# Nanobody edits against Archease

The target is Archease from Thermodesulfobacteriota, possibly a single domain of it: MNRELYRYNFDSKVPIRDIEESLLLAVLAAESLHGRSLVRLDASFCLDSHKRSCVVDAATEVGRAIARIFTGFLTREFGEEAFQVERVGDGPVIGPELKATGAA

The starting binder is a nanobody, with both chains numbered sequentially: QVQLQESGGGLVQAGGSLRLSCAGSGRFSDGYLIAWFRQAPGKEREFVSSINQKTGSTVYRDSVKGRFTIARDNAANAVYLQMNSLKPEDTAVYYCAAIDIGEPTIYWGQGTQVTVSS

A model of the two together, with the target as the first chain:
């Protein structure tokens, strides 16, 4: 089974609080699309405020929705130049634990 | 682009009720997810409640469950937050956010002050 992770790195000019709010809103939107139970089971993401990075597990339908919506929010709010996103390929991820509930 | 206007804030005694409304200018459609956030002085802004306008599905912060109700007012093309059994800790500026999932994009309101006196 392939692991698909999207890693975001944020320009220092983007407030971390705005990133956190955008991620929360993307998760809420995913709940509206797929139901709260499925999001709680399948969603996996981690925002590291100190490193100014976020990882979203996009291997599930829910995770892909969160990543797409979150990326769209970031682009519309801050512009494409405010962050970089990369798809982390197959194989083990050397990074932070991905299982987080993210909800406020 | 949509601009949101919150209304209904004010001063109320503990145990009282207020009803906040979020209305949009421009294309404020029932396809938007509507959320309320609040921010007290010196604290981080926090999620309060949301509604999916098409499905009616709602989410509430645990501390407001049973006291606050979010609902769509289709006649007024608005979403309201009914706040009952208000407590001093509910004192904050309340912000409406409209989420267009299809773009996607977020529209934020300017905020309305709610003050609950003991």
């Amino acid at each position: 089974m392939n692991r698909e992770l999207y890693r975001y790195n944020f320009d220092s000019k983007v407030p971390i609080r705005d990133i956190e709010e955008s991620l929360l809103l993307a998760v809420l939107a995913a709940e509206s699309l797929h139901g709260r139970s499925l999001v709680r089971l399948d969603a996996s993401f981690c925002l590291d405020s100190h490193k100014r990075s976020c990882v979203v597990d996009a291997a599930t339908e829910v995770g892909r929705a969160i990543a797409r919506i979150f990326t769209g929010f970031l682009t519309r709010e801050f512009g494409e130049e405010a962050f970089q996103v990369e798809r982390v390929g197959d194989g083990p991820v050397i990074g932070p634990e991905l299982k987080a509930t993210g909800a406020a | 682009q949509v601009q949101l206007q919150e209304s209904g804030g004010g001063l109320v005694q503990a145990g009282g009720s207020l009803r906040l409304s979020c209305a949009g200018s421009g294309r404020f459609s029932d396809g938007y997810l509507i959320a309320w956030f609040r921010q007290a002085p010196g604290k981080e802004r926090e999620f309060v409640s949301s509604i999916n306008q098409k499905t009616g599905s709602t989410v509430y912060r645990d501390s407001v469950k049973g006291r606050f109700t979010i609902a769509r007012d289709n006649a007024a093309n608005a979403v309201y937050l009914q706040m009952n059994s208000l407590k001093p800790e509910d004192t904050a500026v309340y912000y409406c956010a409209a989420i267009d999932i299809g773009e996607p994009t977020i529209y934020w309101g300017q905020g309305t002050q709610v003050t609950v006196s003991s």

All structures and binding outcomes here are computed predictions, not measurements.

## The CDR3 loop

Problem: True or false: P104E+T105S, in the binder's CDR3, is predicted to strengthen binding relative to the starting design, our initial reference.

Solution: False; predicted binding weakens. Binder P104 rests on target I69, G72 and F73, and binder T105 on target R76. The variant cannot be placed reliably, so contacts cannot assign the blame.

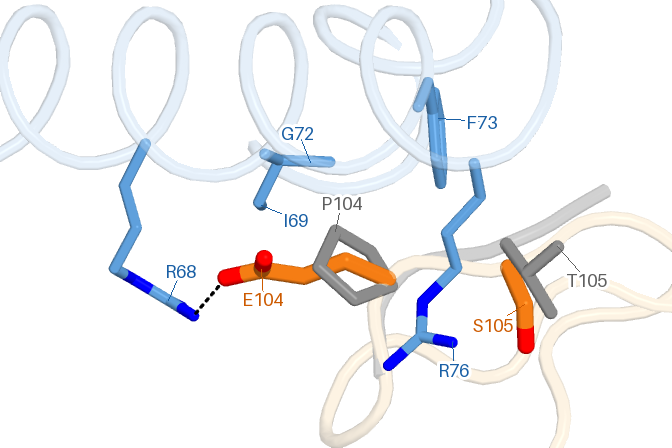
P104E+T105S near target I69, F73 and R76, with old side chains gray, new ones orange and target residues blue. In every panel, a dashed line is a polar contact in that particular model; the description keeps to bonds found in a majority of the models.

Problem: How would P104Y+T105Q change engagement with the target?

Solution: Predicted engagement strengthens, making this the reference. Tyrosine covers the same target patch as proline, while the longer glutamine keeps touching target R76 and adds a hydrogen bond to it. Either edit could be responsible.

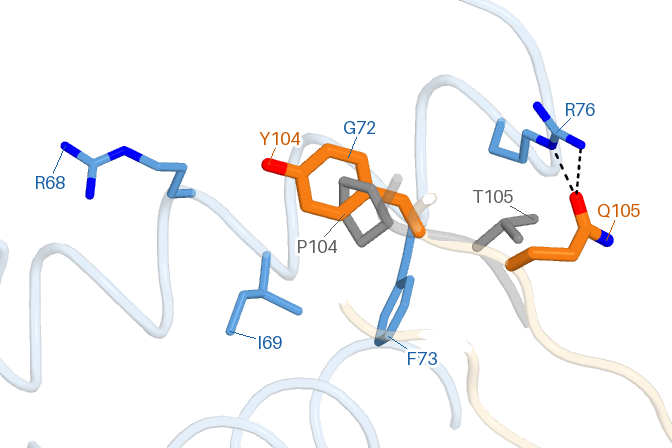
P104Y+T105Q beside target I69, G72, F73 and R76.

Problem: What's the binding verdict on Y104P, with binder Q105 retained?

Solution: Unfavorable: weaker predicted binding. Proline touches the same three target residues, and binder E103 gains a salt bridge to target R76. Tyrosine nevertheless does better here, perhaps because its ring covers more surface.

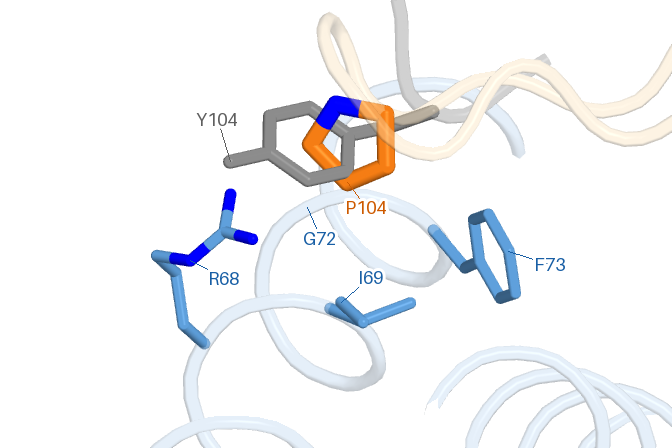
Y104P against target I69, G72 and F73.

Problem: Should Y104E be considered a downgrade from the reference?

Solution: Yes, a large predicted downgrade. A charged side chain replaces the ring lying on target I69, G72 and F73, but no dependable binding arrangement emerges to show why this round goes badly.

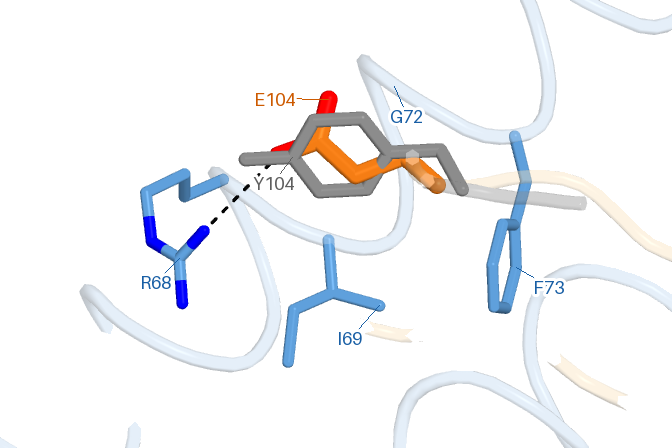
Y104E near target R68, I69 and F73.

## Around target L25, L28 and S32

Problem: How would you characterise the impact of S50K, in CDR2, on the bound state?

Solution: The modelled bound state is greatly destabilised. Binder S50 only grazes target L28, and the lysine variant has no reliable placement. A long, charged side chain may not fit where serine does.

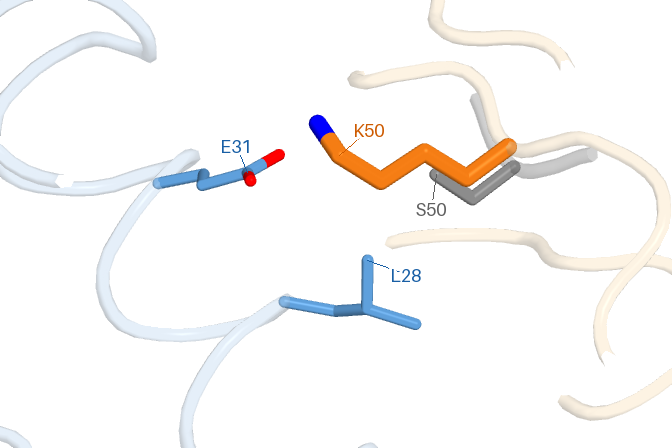
S50K near target L28 and E31.

Problem: True or false: I99M, in CDR3, is predicted to strengthen binding.

Solution: False; predicted binding gets much weaker. Binder I99 sits against target L25 and F73, whereas methionine leaves the complex's geometry uncertain. Both are hydrophobic, so the longer, unbranched shape may be the difficulty.

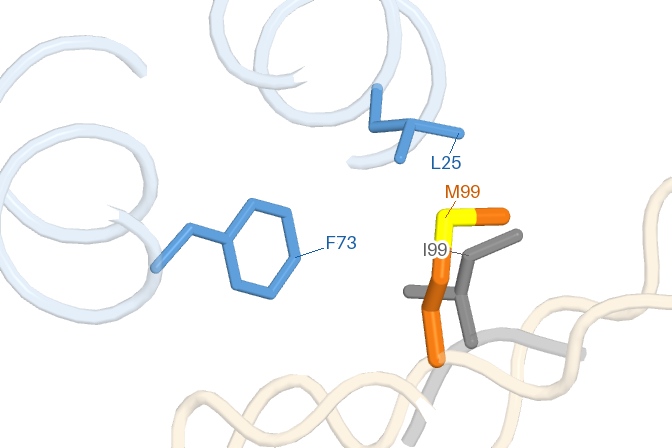
I99M beside target L25 and F73.

Problem: How would N52S, in CDR2, change engagement?

Solution: Predicted engagement strengthens greatly, and this becomes the reference. Serine keeps the hydrogen bond to target S32 and also nestles against that residue, suggesting that a shorter polar side chain allows a closer fit. Binder F37 shifts from target L24 to E21, and in this reference binder Y104 also touches and hydrogen-bonds to target R68.

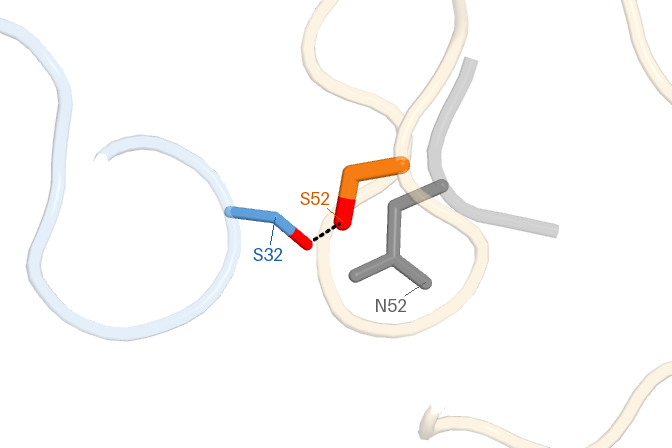
N52S next to target S32.

Problem: What's the binding verdict on S52A+Y104P?

Solution: Unfavorable: weaker predicted binding. Alanine still touches target S32 but lacks the hydroxyl for a hydrogen bond. Proline gives up target R68, and binder I101 loses target I69. The missing hydrogen bonds may matter, but their costs cannot be separated.

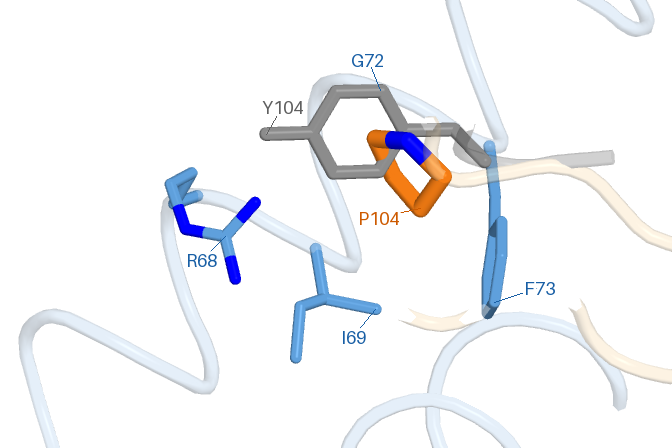
The Y104P edit beside target R68, I69 and F73.

Problem: Would I99V count as a downgrade?

Solution: No, essentially a lateral move in the prediction, so the reference stays. Valine preserves the contacts with target L25 and F73. It shares isoleucine's branching next to the backbone, which may explain why it is tolerated where methionine is not.

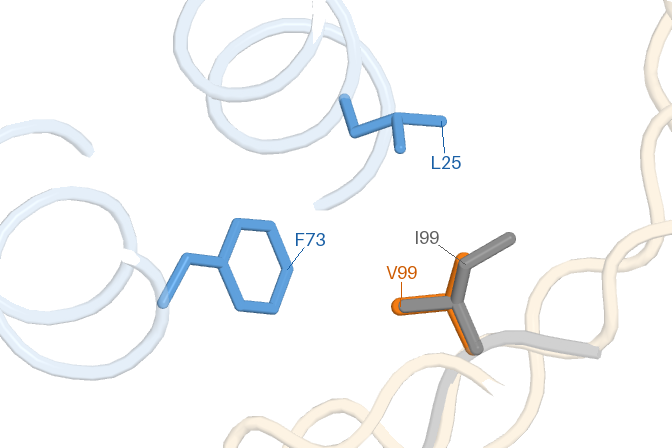
I99V against target L25 and F73.

Problem: How does V59F+I106E, spanning CDR2 and CDR3, affect the bound state?

Solution: The modelled bound state is strongly destabilised. Binder position 59 touches target L28 either way, and binder F37 swaps target E21 for L24. At binder position 106, glutamate keeps target L25, loses F73 and approaches the acidic E21 and E77. Charge repulsion is a plausible cause, although phenylalanine's bulk may contribute.

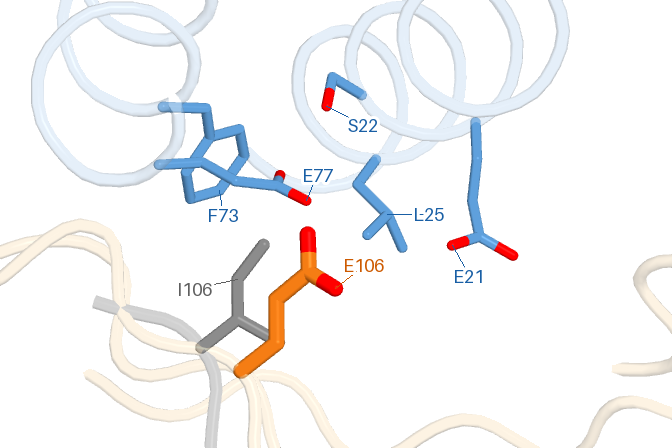
The I106E edit among target E21, L25, F73 and E77.

Problem: True or false: I101L, in CDR3, is predicted to strengthen binding.

Solution: False; predicted binding drops sharply. Isoleucine reaches target A29, L33 and I69, but leucine reaches only A29, and binder S52 loses its snug fit against target S32. The two side chains are isomers, so shape probably makes the difference.

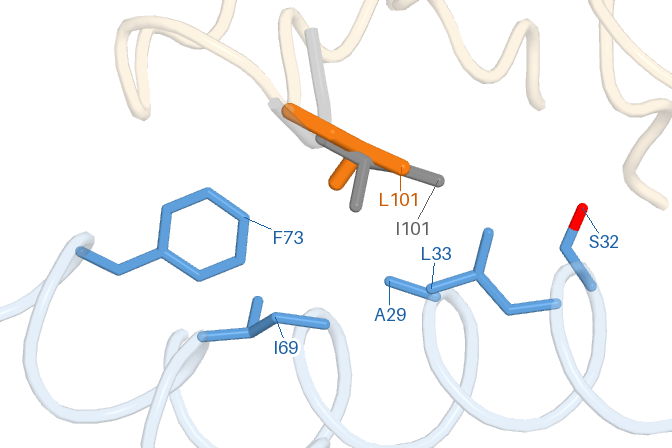
I101L near target A29, L33 and I69.

Problem: How would L33I, in the binder's CDR1, change engagement?

Solution: Predicted engagement weakens greatly. The side chain leaves target L28 for A29 and S32. Binder F37, F47 and S52 lose their packing against target E21, L24 and S32, respectively, while binder E103 gains a backbone hydrogen bond to target R76. Moving the branch point seems to disturb the fit widely.

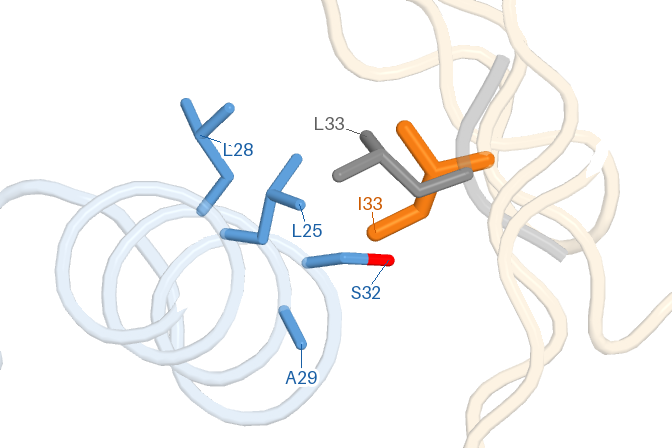
Binder L33I beside target L28, A29 and S32.

## The patch around target R68 and its neighbours

Problem: What's the binding verdict on Y104E, now that the binder carries S52?

Solution: Indifferent: no real predicted change, and the reference stays. Glutamate keeps target I69, G72 and F73 and replaces the hydrogen bond to R68 with a salt bridge. Binder S57 gains a hydrogen bond to target R36, and binder E103 gains a salt bridge and backbone hydrogen bond to target R76, though binder I101 loses target I69. The same edit fares far worse alongside N52, so S52 may steady the complex enough to accommodate it.

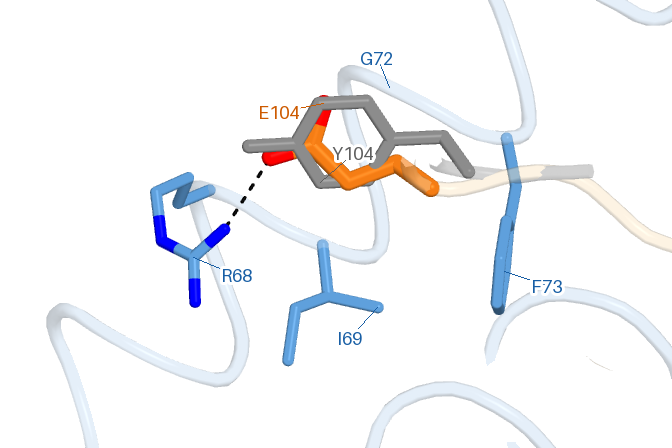
Y104E beside target R68, I69, G72 and F73.

Problem: Is Y104M a downgrade from the reference?

Solution: Yes, a predicted downgrade. Methionine touches all four of tyrosine's target partners but makes no hydrogen bond to R68. That loss may outweigh the salt bridge and backbone hydrogen bond that binder E103 gains with target R76.

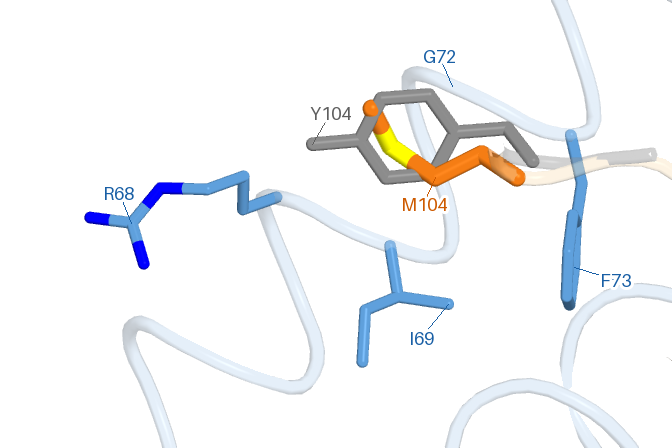
Y104M against target R68, I69, G72 and F73.

Problem: How would you characterise the impact of S52D+Y104F on the bound state?

Solution: The modelled bound state is greatly destabilised. Aspartate hydrogen-bonds to target S32 but lacks serine's close packing. Phenylalanine, without tyrosine's hydroxyl, keeps target I69, G72 and F73 but loses R68. Binder F37 also leaves target E21. Either edit, or both, could cause the decline.

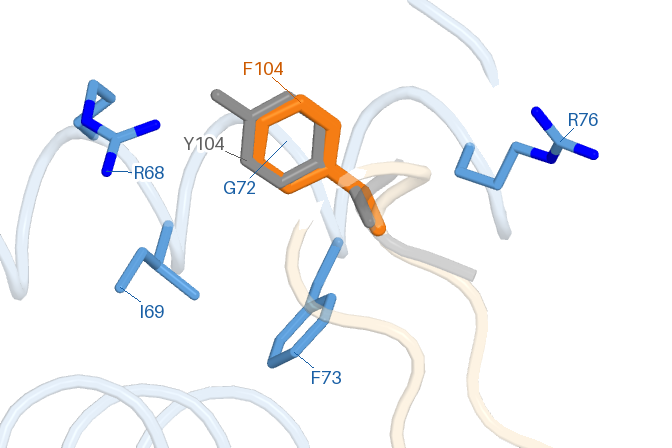
The Y104F edit near target R68, I69 and F73.

Problem: True or false: the binder edits L33F+S52Q+I101T are predicted to strengthen binding.

Solution: False; predicted binding is far weaker. Phenylalanine keeps target L28 and adds A29, but glutamine merely brushes target S32 and L33, losing the hydrogen bond. The smaller, polar threonine hardly reaches target A29 and abandons L33 and I69. Both losses look costly, though no edit is isolated.

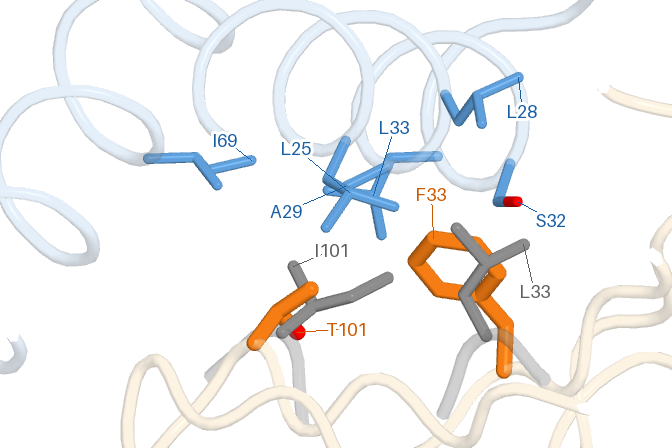
Binder L33F and I101T near target L28, A29, L33 and I69.

Problem: How would Y104L change engagement?

Solution: Predicted engagement weakens greatly. Leucine keeps target I69, G72 and F73 and adds a backbone hydrogen bond to R76, but loses R68 entirely. That may contribute, yet proline also misses R68 and costs less even when paired with S52A, so contacts explain only part of the drop.

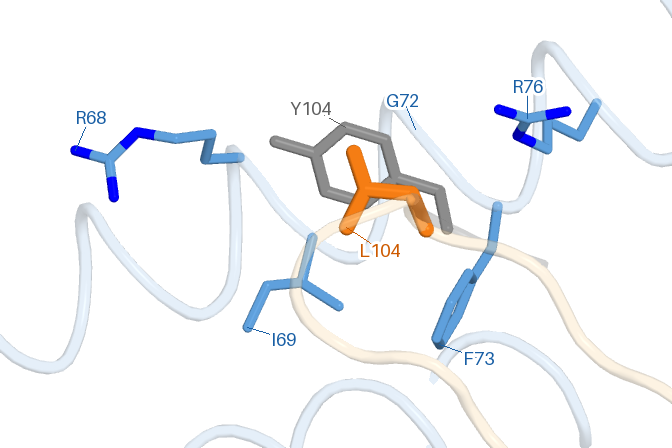
Y104L among target R68, I69, F73 and R76.

Problem: What's the binding verdict on I99V+G102A+Y104P, all in CDR3?

Solution: Favorable: stronger predicted binding, and all three edits enter the reference. Valine keeps target L25 and F73. Alanine lightly touches target R68, where glycine has no stable contact. Proline keeps target I69, G72 and F73 but loses R68, and binder I101 loses target I69. These contacts do not explain the gain. Alanine and proline may together stiffen the loop in a suitable shape, but G102A is never tested alone.

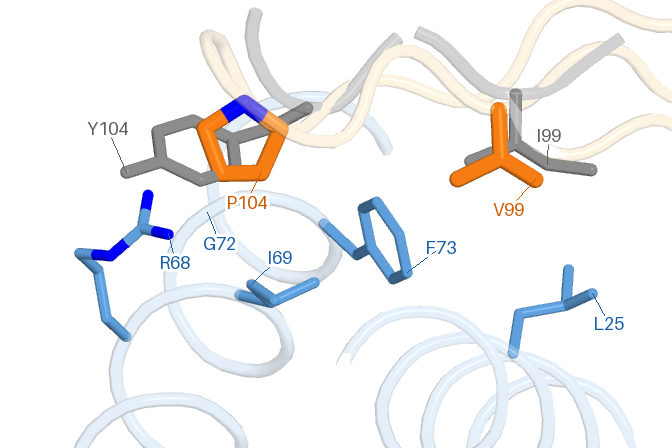
The Y104P and I99V edits beside target L25, I69, G72 and F73.

Problem: Should Y32F+S52N+Q105T, one edit in each CDR, be considered a downgrade?

Solution: Yes, a large predicted downgrade. Binder position 32 has no lasting target contact with either ring. Asparagine keeps the hydrogen bond to target S32, threonine touches target R76 without glutamine's hydrogen bond, and binder W108 loses target E21. Undoing the helpful N52S is a likely contributor, but the edits are not separated here.

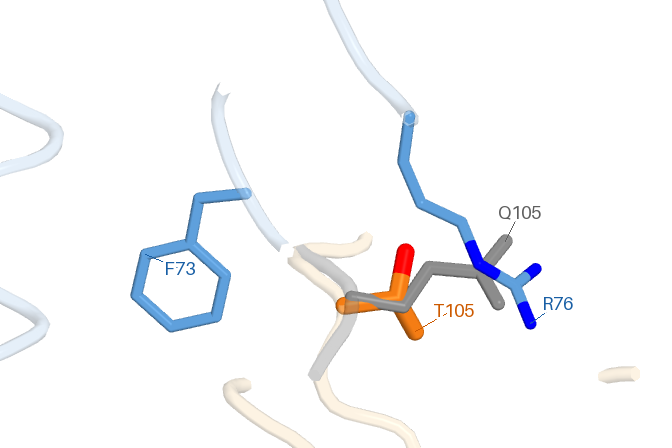
The Q105T edit near target F73 and R76.

## What the target wants

The best design carries N52S+I99V+G102A+T105Q relative to the start, with proline restored at position 104. It is predicted to bind far better, through a confidently modelled interface.

Its sequence is: QVQLQESGGGLVQAGGSLRLSCAGSGRFSDGYLIAWFRQAPGKEREFVSSISQKTGSTVYRDSVKGRFTIARDNAANAVYLQMNSLKPEDTAVYYCAAVDIAEPQIYWGQGTQVTVSS

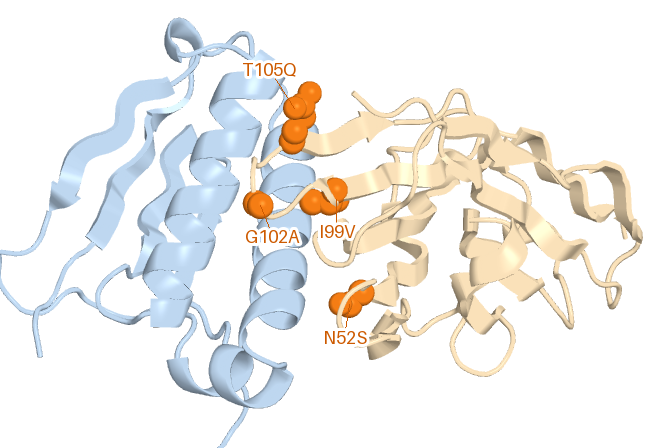
The final complex, with the target pale blue, the binder pale orange and side chains differing from the start as orange spheres.

The predictions favor well-fitted hydrophobic side chains against the target's helices. Binder V99 (or isoleucine) and I106 cover target L25 and F73, while binder I101 meets target A29 and L33. Binder L33, F47 and V59 gather around target L28, and binder F37 rests on target E21 and L25.

Among polar contacts, the clearest preference is a small serine at binder position 52, hydrogen-bonded to target S32. The best model also pairs binder E103 and Q105 with target R76, binder S57 and T58 with target R36, and framework E44 and R45 with target R17 and E21, respectively. Most of these are not tested individually.

Binder position 104 covers target I69, G72 and F73, and its preference depends on context. Tyrosine beats proline in a direct swap, glutamate matches tyrosine only with S52 present, and proline succeeds alongside V99 and A102.

The predictions argue against lysine at binder position 50, methionine at 99, leucine or methionine at 104, and probably negative charge at 106, near target E21 and E77. They also disfavor exchanging leucine and isoleucine at binder positions 33 and 101, where similar chemistry appears not to make up for a different shape.